Student: How can a helical minibinder cover greasy leucines and valines while also suiting the lysines, arginines and glutamate around them? That is the problem posed by this site on an SCP2 domain-containing protein.

The target sequence is: MKLSSIPVVKLPIVDASTDPLDLLVLGLAYRMKQLARTSPKFIELTHDRAFRIQIGTDLGVARQIIVDNGQIDTVSGAPEKADFILQFADSEHGVKTLMKGDPTAFMTGMQNGSIKMEGDFGLLVWFNQVAKLIPPKVPKPVKEKIKFARQFLKEKLGR

The starting binder, with 63 residues and two helices, is: SKSRREEVEELLEELIKKILKEAIEDVKENGEEGMENLQAYLIELQILAAEELEEADEEDEEQ

Predicted starting complex, target first:
């Protein structure tokens, strides 16, 4: 897939860009904020902990998720040193790997060099445990809007 | 003149910006439900864009 050909535009209001990996990690951070308020399992995994995870690419994408005693924050870039860094070859590879959610995909990527990891690997275990709590469902209003957008494109492009 | 890919990129850019702008405004009005929608838009728009650009590339290769 050629996700990298979507124009990258800064979105200052949410401290993000249109880069697909940056958007995905931002979305994960917001889901974690929700879990911090609603999920006893998430709270159990994250209370009494303080750390910073960085996710990015060899091509300059970077976003940090900050965990501090039950509070979840996110920042674009790498303003502070992270306790664990997960770095993909590019954003398309990163999105594909993270959306699959399969621990063996991380091991395969490390073996073939498409994924680089540095720091406290226990935080990868934490990240994978949290990812299991994030439901994959698409809200109905979003599904309907995407369906409309797809029809709009078909009509504009003469398909 | 433009390739099919360039044509699709221009349409996608305008469409995605509009949808995300509206989704961000919805967050201001609807809090957590708006955030769930924004998160889903971020993922689903990437999928839509990838599919449309792949189809556009196939059309360009036919010429």

Tutor: We can compare each variant with the reference, meaning the best design so far. All structures and binding changes here come from a model's assessment of the interface and are computed rather than measured.

Student: What does E13R do in binder helix 1?

Tutor: Predicted binding is essentially unchanged. E13 has no stable partner, while arginine rests against target P12, and binder E36 picks up target R31. These contacts bring no clear benefit, so the reference stays.

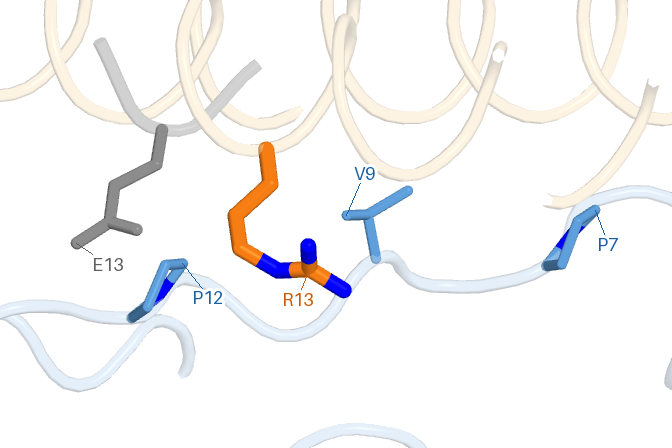
E13R near target P7, V9 and P12, with the old side chain gray, the new one orange and target residues blue. The close-ups each come from a single predicted structure, whose polar contacts are dashed; only those that persist from model to model count as bonds in the text.

Student: And K17T, a turn along?

Tutor: Again the prediction holds level. Lysine makes no lasting contact and threonine only grazes target P7, so little seems to depend on this side chain.

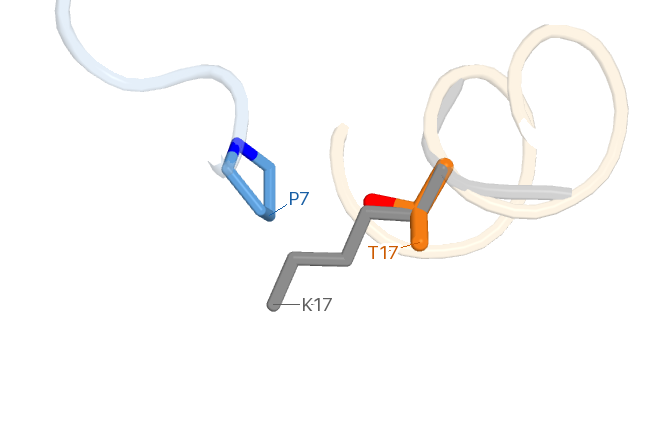
K17T beside target P7, with the old binder overlaid on the new pose.

Student: What about Y41R in helix 2?

Tutor: That brings a large predicted loss. Tyrosine lies against target V142 and K145, and with arginine the binder cannot be placed reliably. The ring probably covers valine and the lysine's hydrocarbon stem, where arginine would bring a repelling charge.

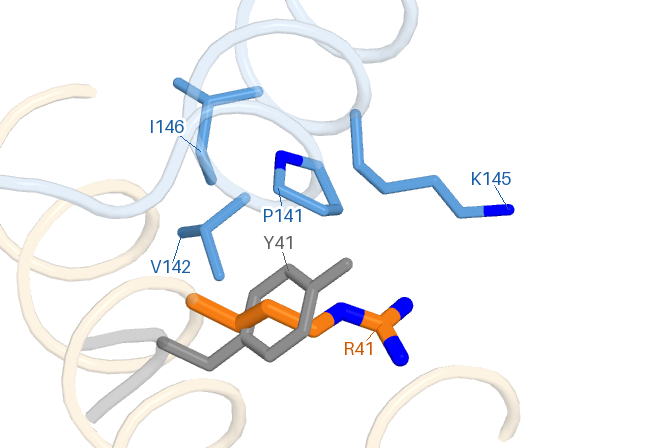
Y41R overlaid on the earlier pose, near target P141, V142, K145 and I146.

Student: How does A40V fare next door?

Tutor: It too gives a large predicted loss. Alanine nestles against target P139 and V142, while the valine variant has no dependable pose. The space may be too tight for a branched side chain.

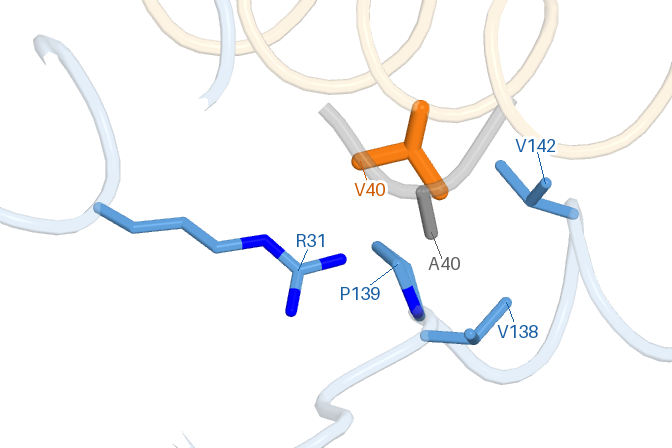
A40V with target R31, V138, P139 and V142.

Student: And Q39L?

Tutor: There is no real predicted change. Glutamine meets target G27, whereas leucine meets target Y30, and binder L12 gains target L153. It looks like an even trade, and Q39 stays.

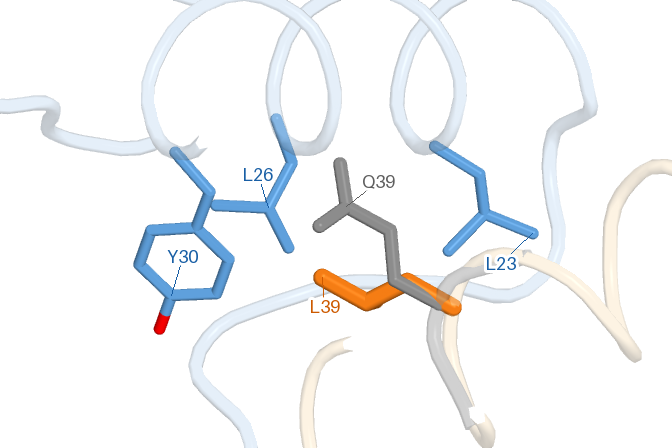
Q39L near target L23, L26 and Y30, with the old binder overlaid on the new pose.

Student: What happens with E9K+E13R?

Tutor: The pair gives a predicted gain and becomes the reference. Neither helix 1 position holds a steady target contact before or after, but the binder shifts. Its R5 forms a salt bridge with target E92, Q39 reaches target Y30 and L42 meets target G27, while L48 leaves target L153. Replacing two acids with bases may favor this placement electrostatically. E13R alone is neutral, but E9K could act either by itself or with it.

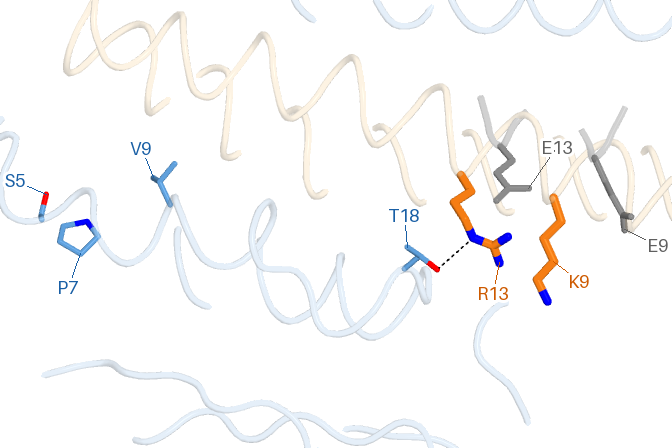
E9K+E13R with target S5, P7, V9 and T18.

Student: From there, what does L12I+R13V do?

Tutor: The predicted loss is large. Binder L12 only brushes target L153 and R13 has no regular partner, yet the variant's placement becomes uncertain. Those sparse contacts do not explain the result, and neither mutation can be singled out.

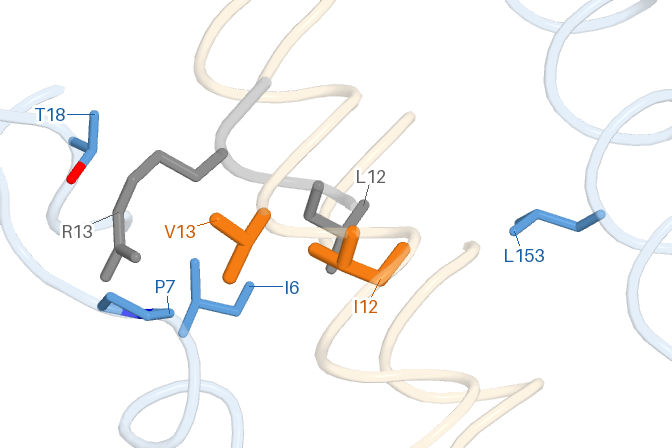
L12I+R13V with target I6, P7, T18 and L153.

Student: And E44A+I47P in helix 2?

Tutor: A large loss is predicted. E44 lies against target V138, V142 and I146, of which alanine keeps only I146. Proline gives up I47's contact with target M99, and the binder shifts, breaking its R5 salt bridge. Lost packing and proline's disruption of helical hydrogen bonds could both contribute.

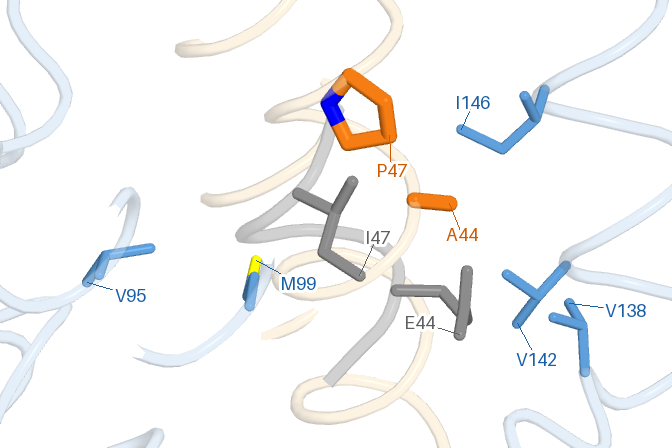
E44A+I47P with target V95, M99, V138, V142 and I146.

Student: What about D57N, toward the end of that helix?

Tutor: It yields a predicted loss. D57 sits near the like charge of target E92, while asparagine skims target M1 and K2. Removing repulsion sounds helpful, but the salt bridges from binder R5 to target E92 and binder E52 to target R150 disappear, which may cost more.

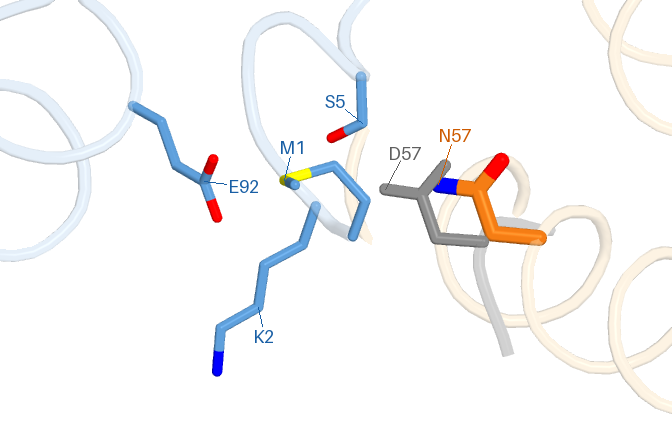
D57N with target M1, K2, S5 and E92.

Student: How does M35N+A40M turn out?

Tutor: It suffers a large predicted loss. In the reference, M35 leans on target Y30 and A40 on target P139 and V142; the variant finds no convincing placement. Crowding at 40 would agree with A40V, though losing the nonpolar methionine at 35 may also matter.

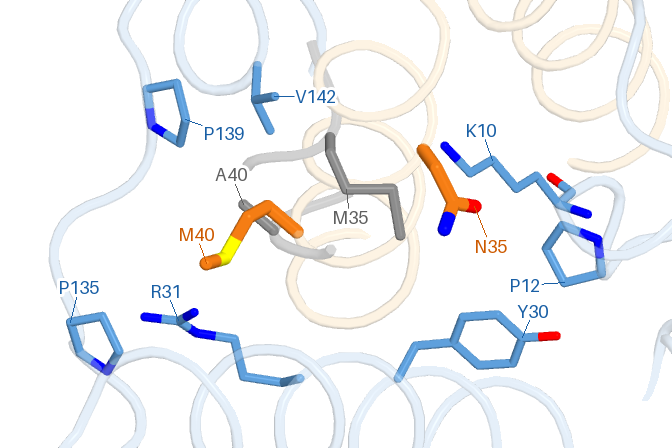
M35N+A40M with target residues including Y30, R31, P139 and V142.

Student: And A56W?

Tutor: Here too the predicted loss is large. Alanine just reaches target R159, and tryptophan leaves the pose unresolved. Its bulk may be hard to accommodate, but so faint a contact offers little explanation.

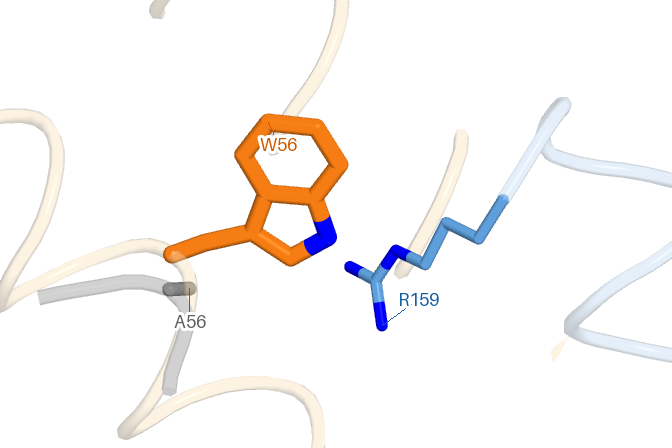
A56W beside target R159.

Student: What does E36A+L53F do?

Tutor: The model predicts a large loss. E36 lightly touches target Q34 and P139, and L53 rests on target E92, but neither replacement keeps a partner. The binder moves, gaining some contacts while losing its R5 salt bridge and the packing of L42 and I43 on target G27. Either mutation could be responsible.

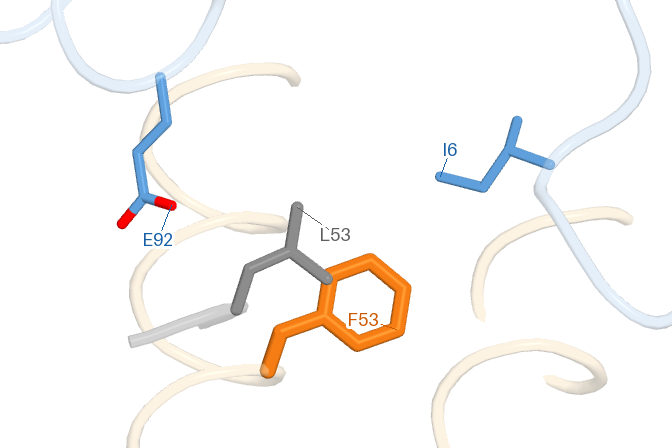
The L53F mutation with target I6 and E92.

Student: What about Q46G, in the middle of helix 2?

Tutor: That gives a large predicted gain and is carried into the new reference. Glutamine presses against target P20, L23 and L24, whereas glycine scarcely meets target P20, L23 and V95. Binder I16 now reaches target T18 and L23, and Q39 adds target R31, although E44 loses target V142 and E52 its bridge to target R150. Glycine usually destabilizes helices, but removing a sizable polar group from this greasy patch may let the surrounding surfaces fit more closely.

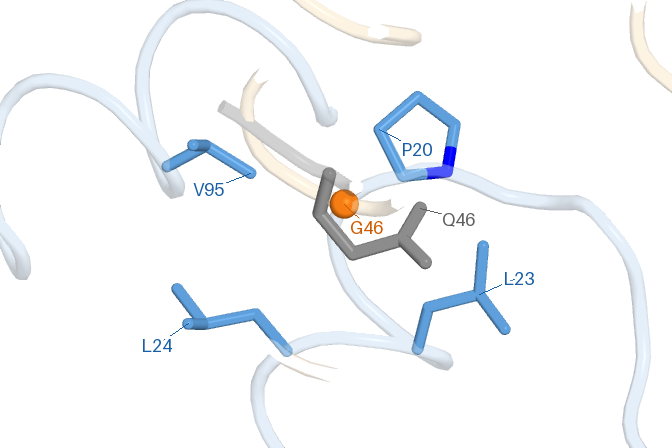
Q46G with target P20, L23, L24 and V95.

Student: And Q39R on that background?

Tutor: It causes a large predicted loss. Both side chains lie against target Y30 and R31, but only glutamine hydrogen bonds to the Y30 backbone. Farther along, binder A50 loses target E92 and L53 loses target P20. Since leucine is tolerated in the starting design, positive charge beside target R31 may matter as well as the missing bond.

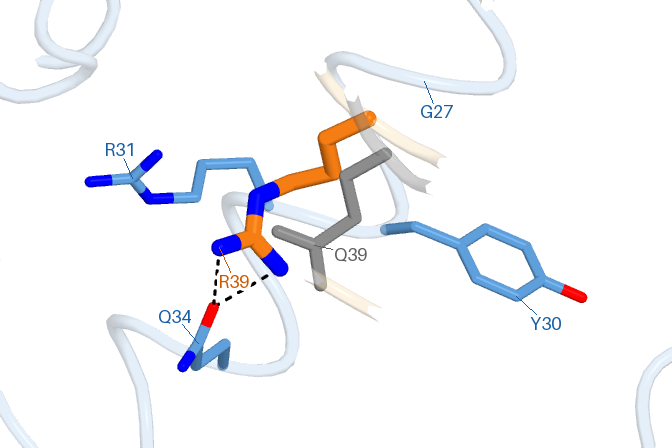
Q39R with target G27, Y30, R31 and Q34.

Student: How about K17I in helix 1?

Tutor: Predicted binding stays about the same. Neither residue engages the target steadily, which fits the indifference to threonine here.

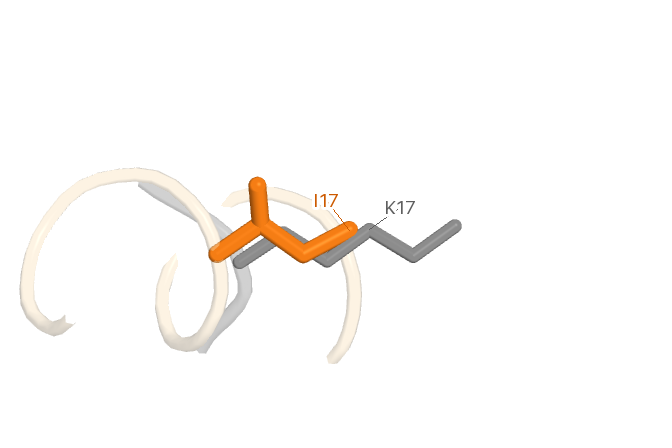
K17I, with no target residue close enough to draw.

Student: And E55F in helix 2?

Tutor: The prediction shows neither gain nor loss. Glutamate both lies along target R159 and forms a salt bridge with it; phenylalanine keeps only the packing. An aromatic ring against arginine may compensate for the lost charge pair.

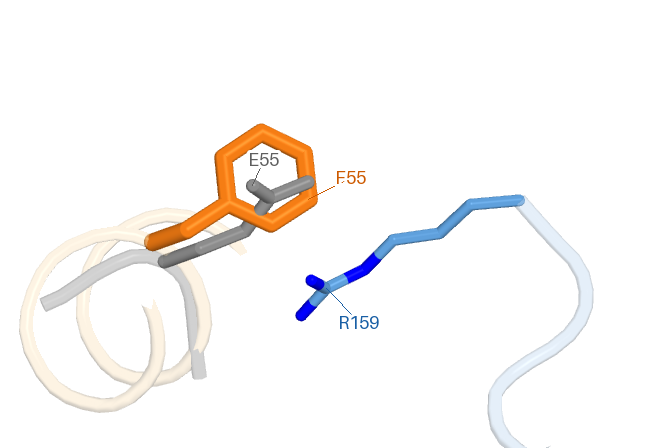
E55F beside target R159.

Student: What happens with E44L+G46M?

Tutor: A large predicted loss follows. Leucine keeps E44's contacts with target V138 and I146, and methionine touches more than glycine does, covering target P20, L23, L24, V95 and M99. Yet binder I16, A40 and I43 lose target T18, P139 and L24, respectively. Bulk at 46 may prop the surfaces apart, as glutamine seems to, although E44L cannot be cleared.

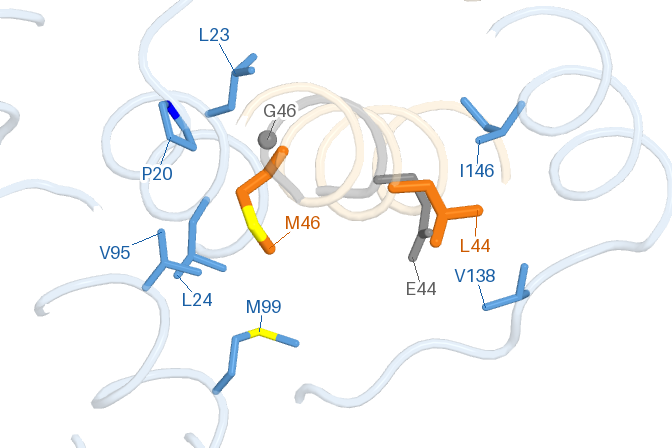
E44L+G46M with target P20, L23, L24, V95, M99, V138 and I146.

Student: And I47F?

Tutor: It leaves predicted binding about level. Isoleucine contacts target M99, and phenylalanine adds target L24 and V95. The ring apparently fits without offering an advantage, so I47 stays.

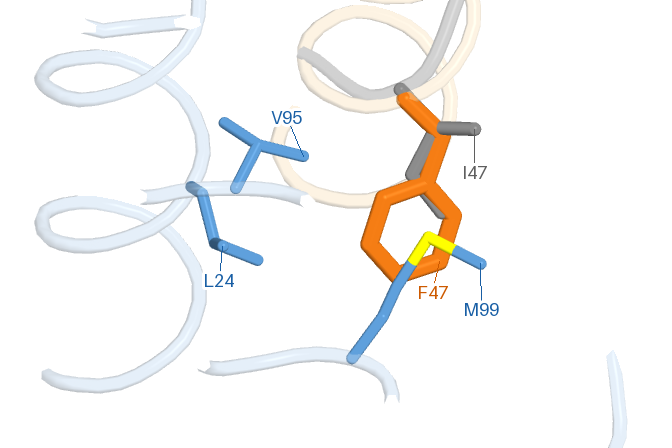
I47F with target L24, V95 and M99.

Student: Which design comes out best overall?

Tutor: The one carrying E9K+E13R+Q46G, with a large predicted gain over the start and a confidently modelled interface.

Its sequence is: SKSRREEVKELLRELIKKILKEAIEDVKENGEEGMENLQAYLIELGILAAEELEEADEEDEEQ

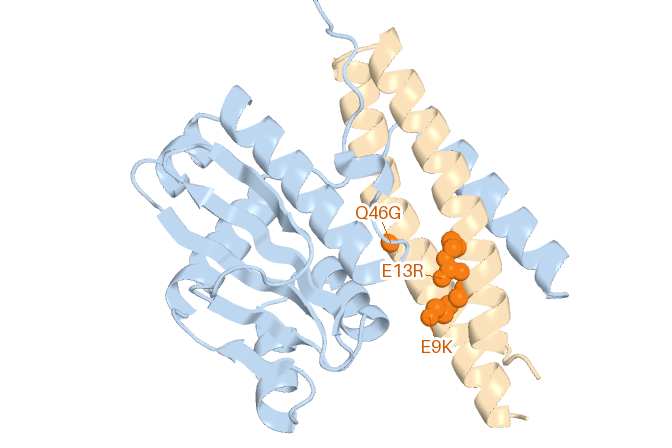
The final complex, with the target pale blue, the binder pale orange and the positions changed by E9K+E13R+Q46G as orange spheres.

Student: So what does this target want from a binder?

Tutor: The predictions favor a closely seated helix 2. It carries a small residue at 40 against target P139 and V142, tyrosine at 41 over target V142 and K145, and glycine at 46 facing target P20 and L23. An uncharged residue suits 39, and nonpolar side chains at 42, 43, 45, 47 and 48 supply the surrounding packing. Helix 1 adds L11 and L15 against target L153, and I16 against target T18 and L23.

Around that core, the favored design has bases at 9 and 13 together, R5 paired with target E92, and glutamates facing target R37, K96, K145, R150 and R159. Binder positions 17, 47 and 55 show some latitude. The predictions argue against arginine at 39 or 41, extra bulk at 40, tryptophan at 56 and asparagine at 57. Less directly, they also disfavor proline within helix 2 and a long side chain at 46, even one that makes more contacts of its own.